# Designing a minibinder against a cupin domain

The target was an (S)-ureidoglycine aminohydrolase cupin domain-containing protein from Asteroideae.

Target sequence: MASLMMVPPLASFSKKSKTVCKTSNSTHGGIRCVQRPLEEIYNIRVEKNVPKKRLAELGVSKWSTWRTGKCNVPWDWHVDQLVYIEEGEVRVVPEGSERHMSFVAGDLVRYPKWFEADLWFNGYYQERYSFRAYGDD

Starting binder sequence: QPLLSDEEFQQIMSEMAERYGSPVALFRRLPREILDLLFRDGERRRVTYPDGTTSYIEREGNTLNLYDDSGEPISSRTFPEKDQ

This is the structural model for those sequences.
Amino acid sequence: MASLMMVPPLASFSKKSKTVCKTSNSTHGGIRCVQRPLEEIYNIRVEKNVPKKRLAELGVSKWSTWRTGKCNVPWDWHVDQLVYIEEGEVRVVPEGSERHMSFVAGDLVRYPKWFEADLWFNGYYQERYSFRAYGDD
Amino acid sequence: QPLLSDEEFQQIMSEMAERYGSPVALFRRLPREILDLLFRDGERRRVTYPDGTTSYIEREGNTLNLYDDSGEPISSRTFPEKDQ
Repeated sequence: MASLMMVPPLASFSKKSKTVCKTSNSTHGGIRCVQRPLEEIYNIRVEKNVPKKRLAELGVSKWSTWRTGKCNVPWDWHVDQLVYIEEGEVRVVPEGSERHMSFVAGDLVRYPKWFEADLWFNGYYQERYSFRAYGDD
Repeated sequence: QPLLSDEEFQQIMSEMAERYGSPVALFRRLPREILDLLFRDGERRRVTYPDGTTSYIEREGNTLNLYDDSGEPISSRTFPEKDQ
């Protein structure tokens, strides 16, 4: 049930980033905004530089593998997905956002059900993945 | 386990191609659970997309390979072996 959706290139979504502004940051002649991390807004859980012991506990060696070269693809998650990145980088642009998250080799990422994003791969990319139906943890 | 007929295969692929619109998006969505209904070992099957382009998906054991219409590899997925 892993899947990707076709999406226009990021450049065709060329508007400036939307920002969430606090009124305390408003001044005459400009608005200063404090942006929440996208991971917090979209409930993306990330562990960086995950040690081998943690990977063994999760059974990552028994997960499926996905490999791709440079591309961009849309994605909507119909189920939670746990991803360990072995090589490369994914840039994740949430639907409706002009900002991105970047995840790289050594990262363990959990994408929640119903999350939608454009995925950008700027070169060779390899991941291990496991789908987590609700309550399967 | 019988392979889906060419008509059944093409109907499923057409629906997925319409929904997802690109080779990588469709390829990543293929369910592991029905691989044996979609491909015999060593089989390459063609998928056509709404813009008229094609791709090929080939099964090699527990690995699926995605190729563009010129035969260049785009992506692959490898699944762990099922229980014996």

All structures and binding effects here were computed, and experiments would be needed to confirm them.

## The binder's helices and their surroundings

Round 1 swapped A to F at position 25, in the binder's second helix. In this model, the swap appeared to leave the binder far worse at binding the target. A25 had rested against target L4 and shared a backbone hydrogen bond with it. F25 lay against target W75 instead, and the binder moved. The ring probably needed more room than the original arrangement allowed.

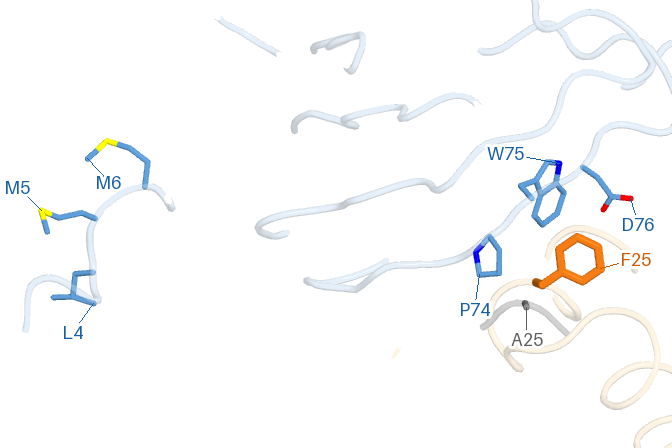
A to F at position 25 near target L4, P74 and W75, with the old side chain gray, the new one orange and target residues blue. Each close-up shows one of several predicted models, with close polar atoms joined by dashes; a bond that most other predictions lack is treated as absent in the text.

Round 2 combined Y to R at position 20, R to D at position 32, R to V at position 77 and F to N at position 79. The set was predicted to be unfavorable for binding. In a shifted complex, binder R20 formed a salt bridge with target E116, N79 hydrogen-bonded to target S64, and D32 made no lasting contact. In the binder's fourth strand, R77 had lain against target W66 and hydrogen-bonded to Y129, whereas V77 only nestled against Y129. No single swap could be blamed.

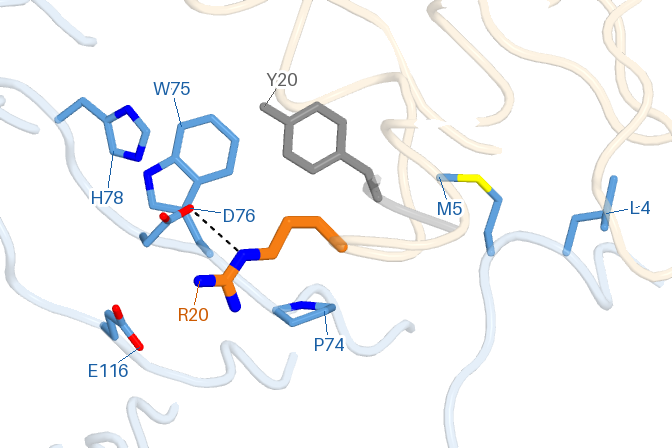
Y to R at position 20, with target residues including H78 and E116.

Round 3 made the swaps A to K at position 25, R to E at position 28, S to T at position 76 and R to E at position 77. This variant's predicted binding fell far below the baseline's. Binder R28 had formed a salt bridge with target E127. With the binder repositioned, K25 took over that pairing, while E28 brought a negative charge close to E127. Binder T76 kept the backbone hydrogen bond to target R67 but lacked serine's additional bond, and E77 still reached target W66 and Y129. Charge repulsion and bulk at position 25 were plausible causes, though neither was isolated here.

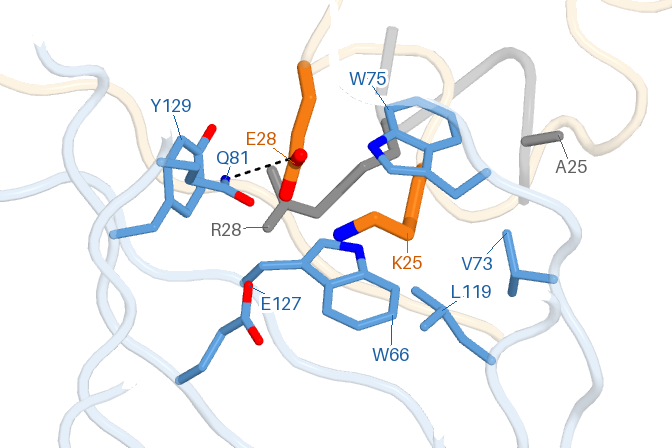
R to E at position 28 and A to K at position 25, near target W66, W75 and E127.

Round 4 swapped I to D at position 34, in the binder's third helix. Upon this swap, the complex was predicted to form more readily, and the variant became the baseline. Neither side chain made a persistent contact with the target, so direct contacts did not explain the gain. The binder did settle differently, suggesting an indirect effect.

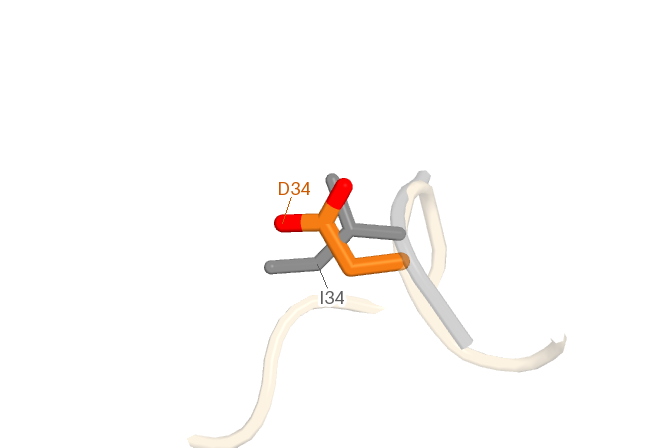
I to D at position 34, with no target residue near enough to draw.

## The loops and the edges of the interface

Round 5 concerned F to Y at position 79, in the loop after the binder's fourth strand, and predicted binding worsened sharply. Both rings only grazed target S64 and Y129. Nearby, binder S76 and T78 lost hydrogen bonds to target R67, and binder P80 left target K62. Tyrosine adds just a hydroxyl group, and its own contacts gave no reason for so large an effect.

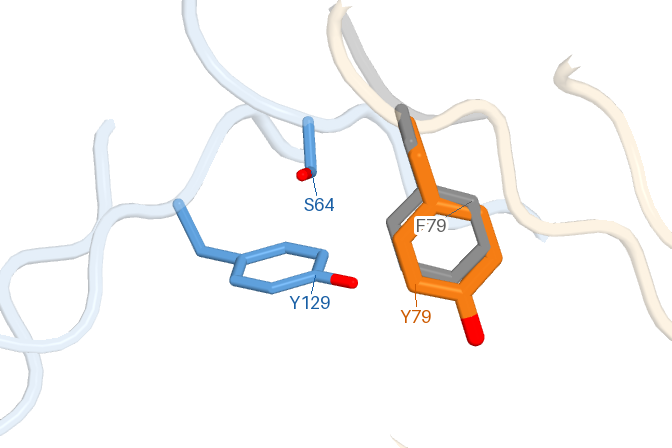
F to Y at position 79 beside target S64 and Y129, with the old binder overlaid on the new pose.

Round 6 swapped P to Q at position 31, between the binder's second and third helices. The model suggested that this might render the binder less potent at binding than the baseline. P31 had no stable partner, whereas Q31 reached target F131. However, the binder moved, and its S76 and T78 again lost hydrogen bonds to target R67. Removing proline may have loosened the loop, with a result that depended on the surrounding sequence.

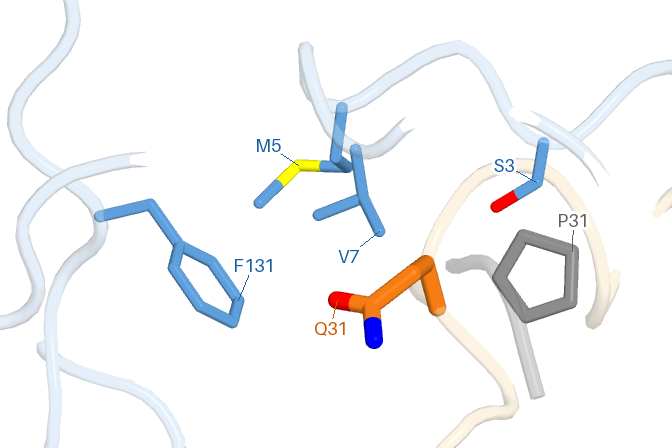
P to Q at position 31 near target S3, M5, V7 and F131, with the old binder overlaid on the new pose.

Round 7 swapped P to A at position 80. In this model, the binder appeared no better or worse at binding, so the baseline stayed. P80 had sat against target K62, W63 and S64. A80 kept the W63 contact and made a backbone hydrogen bond to S64, which may have offset its smaller surface. The same bonds to target R67 disappeared here too, so their loss alone was a poor explanation for rounds 5 and 6.

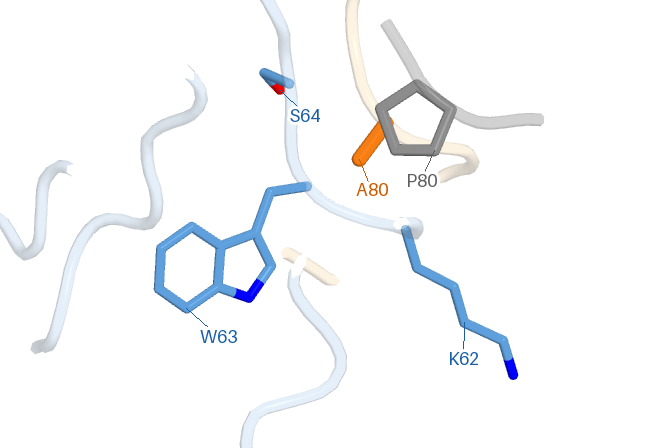
P to A at position 80, beside target K62, W63 and S64.

Round 8 swapped V to I at position 24, at the edge of the binder's second helix. This was computed to be unfavorable for binding. V24 had fitted against target C71 and V73, and I24 kept those contacts while also reaching target W66. The added contact did not explain the decline, although the longer side chain may have crowded a site already suited to valine.

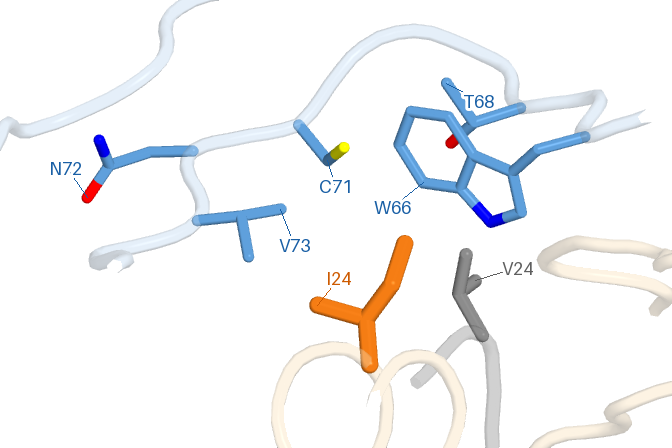
V to I at position 24, near target W66, C71 and V73.

Round 9 swapped F to L at position 79. The variant's predicted binding underperformed the baseline by a wide margin. Like phenylalanine, leucine only brushed target S64 and Y129, and the neighboring contacts with target R67 and K62 vanished as in round 5. Keeping the side chain hydrophobic was evidently not enough.

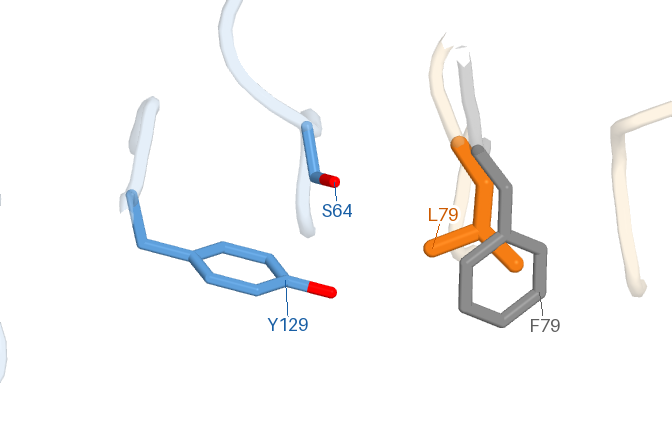
F to L at position 79 beside target S64 and Y129, with the old binder overlaid on the new pose.

Round 10 swapped G to D at position 71, in the loop before the binder's fourth strand. Upon this swap, the modelled complex formed about as readily, and the baseline was retained. Neither residue engaged the target consistently, which probably explained why a charge was tolerated. New contacts elsewhere, including binder P31 and L38 against target L4, brought no clear benefit.

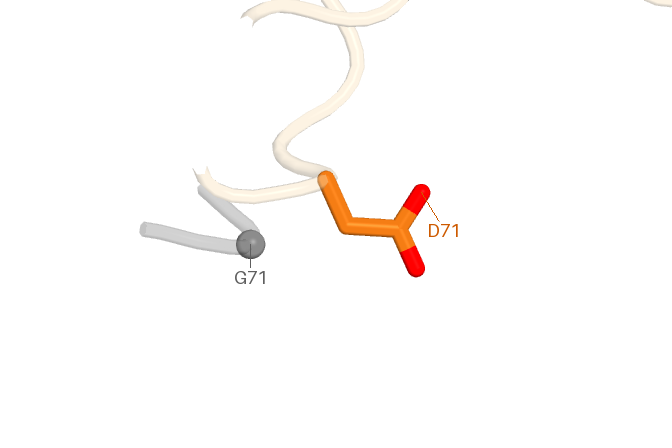
G to D at position 71, with no target residue near enough to draw.

## The paired strand and the neighboring aromatic patch

Round 11 brought together Y to L at position 20, A to M at position 25, I to P at position 74 and S to D at position 76, and predicted binding worsened greatly. The model could not place the binder reliably, so the new contacts were unknown. Binder I74 and S76 had made backbone hydrogen bonds to target G69 and R67, pairing the binder's strand with the target's. Proline cannot donate a backbone hydrogen bond and may have disrupted this pairing. Position 25 had also grown again, so the cause remained open.

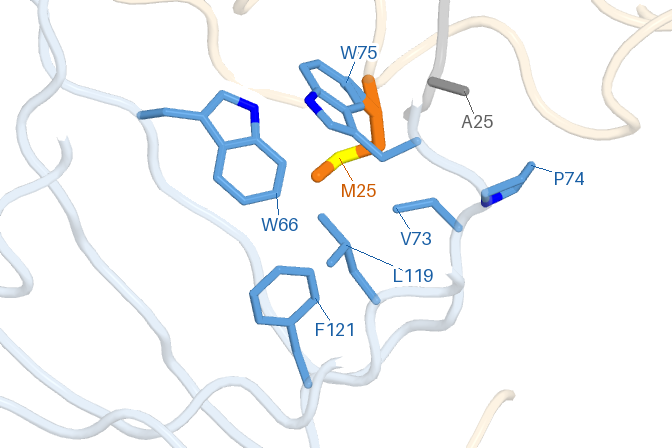
A to M at position 25, with target residues including W66, V73 and W75.

Round 12 swapped I to V at position 74. The model suggested that this might leave the binder equally potent at binding, and the baseline did not change. Both residues made the backbone hydrogen bond to target G69. A bond through the backbone can survive trimming of the side chain, and valine, like isoleucine, suits a strand.

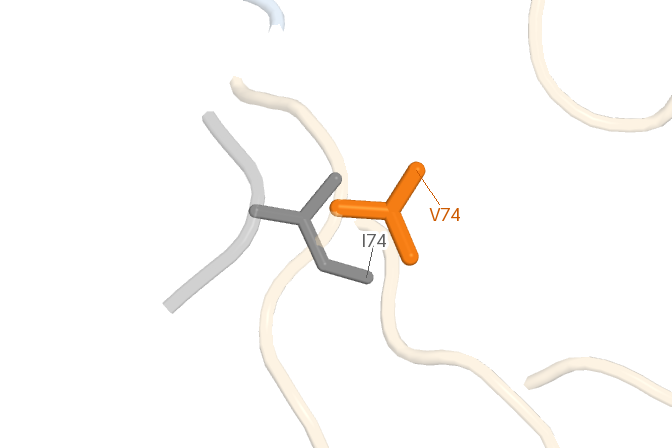
I to V at position 74, with no target residue near enough to draw.

Round 13 swapped R to Y at position 28. In this model, the swap appeared to leave the binder worse at binding. R28 had lain against target W66 and W75 while pairing its charge with E127. In a rearranged complex, Y28 also touched target Q81, Y129 and F131 and hydrogen-bonded to Q81 and E127, but the salt bridge was gone. As in round 3, the result suggested that a positive charge suited this aromatic patch with its acidic neighbor.

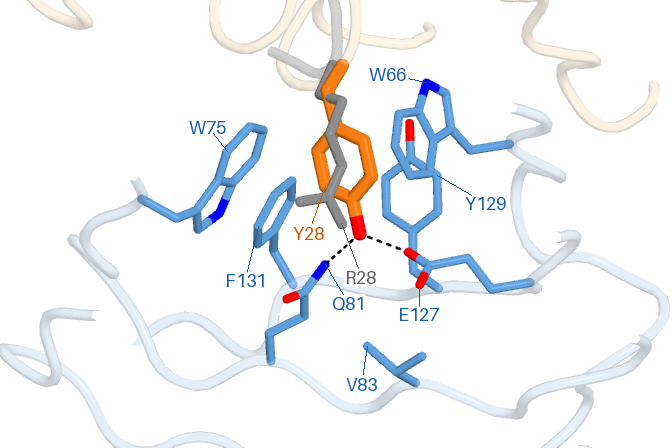
R to Y at position 28 near target W66, W75, Q81 and E127, with the old binder overlaid on the new pose.

Round 14 swapped F to M at position 79. This was predicted to be unfavorable for binding, though less severely than tyrosine or leucine. M79 skimmed target S64 and no longer reached Y129. Binder P80 lost touch with target W63, and the same hydrogen bonds to target R67 dropped out. Position 79 may have mattered through the way it positioned its loop.

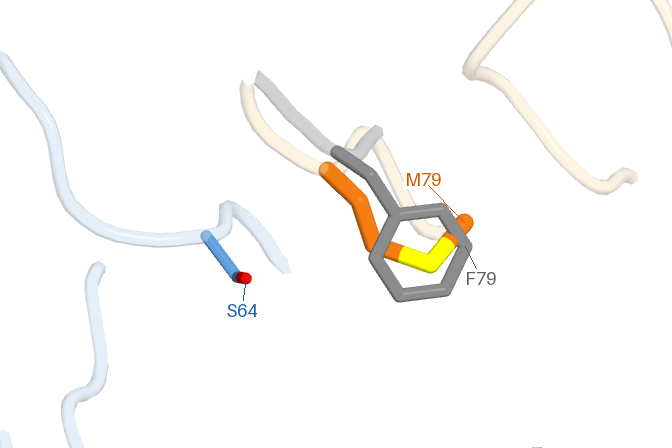
F to M at position 79 beside target S64, with the old binder overlaid on the new pose.

Round 15 combined P to Q at position 31, I to L at position 74, F to Y at position 79 and P to A at position 80. The variant's predicted binding outperformed the baseline, and all four swaps were carried forward. In a shifted complex, binder Q31 lightly touched target W75 and F131, L74 kept the backbone bond to target G69, and Y79 still grazed target S64 and Y129. Binder A80 met target W63 and S64 as in round 7.

Individually, Q31 and Y79 had been harmful in the model and A80 neutral, while L74 was untested. Perhaps the loop accommodated tyrosine once the adjacent proline was gone, but no swap could take the credit. The effects of single swaps did not simply add up.

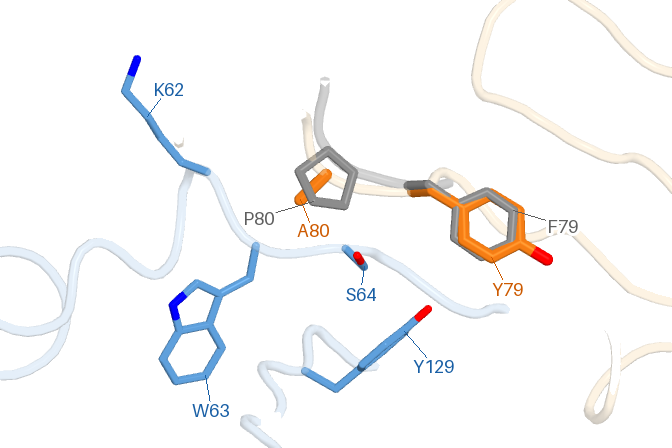
P to A at position 80 and F to Y at position 79 near target K62, W63, S64 and Y129, with the old binder overlaid on the new pose.

Round 16 swapped F to Y at position 27, in the binder's second helix. Upon this swap, the complex was predicted to form less readily. Both rings made only glancing contact with target W66, although the binder's placement changed. The contacts offered no clear explanation.

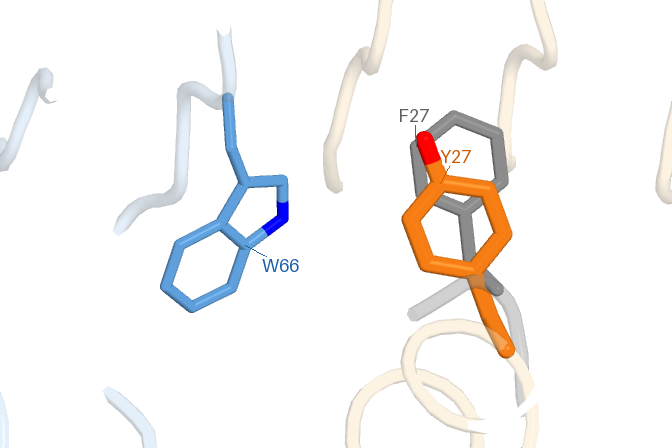
F to Y at position 27, beside target W66.

Round 17 concerned R to L at position 77. Predicted binding improved, and the variant became the baseline. Leucine gave up arginine's hydrogen bond to target Y129 and settled against both W66 and Y129, while binder R28 also gained contact with Y129. A nonpolar side chain long enough to reach both rings probably suited this site. Valine had reached only Y129 and glutamate was charged, although both had been tried only alongside other swaps.

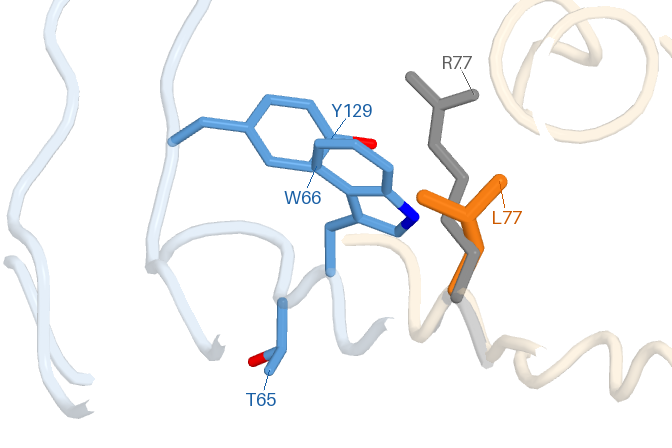
R to L at position 77, beside target T65, W66 and Y129.

Round 18 swapped R to L at position 19, in the binder's first helix. The model suggested that this might leave binding about as potent as before, so the swap was not kept. R19 had leaned on target P8, whereas L19 found no regular partner. That peripheral contact apparently contributed little.

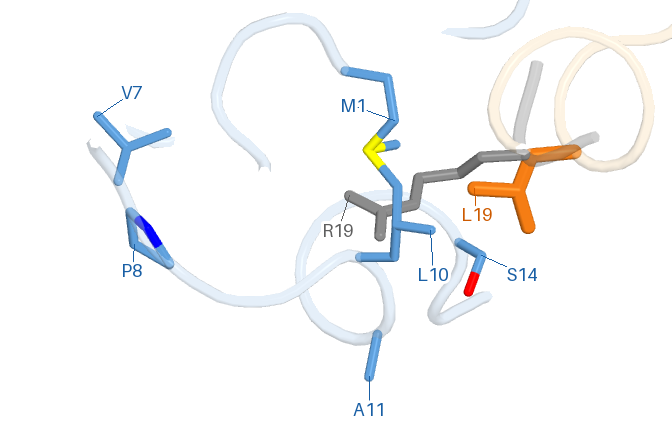
R to L at position 19, near target V7, P8 and L10.

## The whole interface

The best design was the baseline from round 17, predicted to bind far better than the start and with a confidently modelled interface. It carried D34, then Q31, L74, Y79 and A80 together, and finally L77.

Final binder sequence: QPLLSDEEFQQIMSEMAERYGSPVALFRRLQREDLDLLFRDGERRRVTYPDGTTSYIEREGNTLNLYDDSGEPLSSLTYAEKDQ

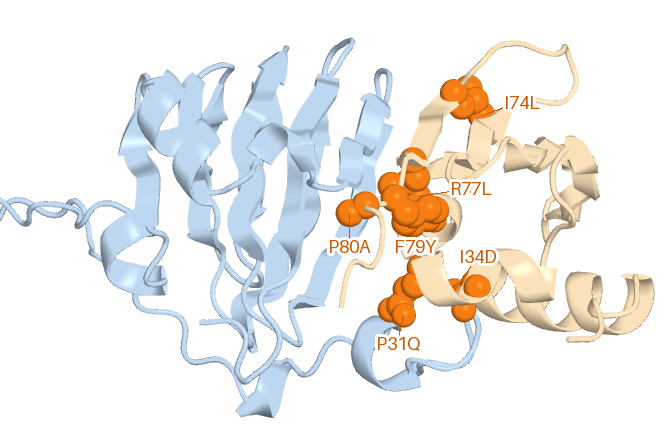
The final complex, with the target pale blue, the binder pale orange and side chains that differ from the start as orange spheres.

The predictions favored a binder strand paired with the target's, with backbone hydrogen bonds from binder positions 74, 76 and 78 to target G69, R67 and T65. Binder S75 added hydrogen bonds to target W66 and R67, and A80 continued the contact to target W63 and S64. Position 74 accepted isoleucine, valine or, in combination, leucine, while proline was suspect. Position 77 did best with leucine against target W66 and Y129.

On the second helix, the predictions favored compact side chains at binder V24 and A25, against target C71 and V73. They also favored arginine at position 28 among target W66, W75 and Y129, although its salt bridge to E127 was not evident in the final model. Binder R29, never varied, paired with target D76. Away from these contacts, aspartate was preferred to isoleucine at position 34, for unclear reasons.

The changes to avoid, according to the predictions, were added bulk at positions 24 and 25, tyrosine at 27, replacement of R28, and isolated swaps at 31 or 79, where glutamine and tyrosine succeeded only as part of a set.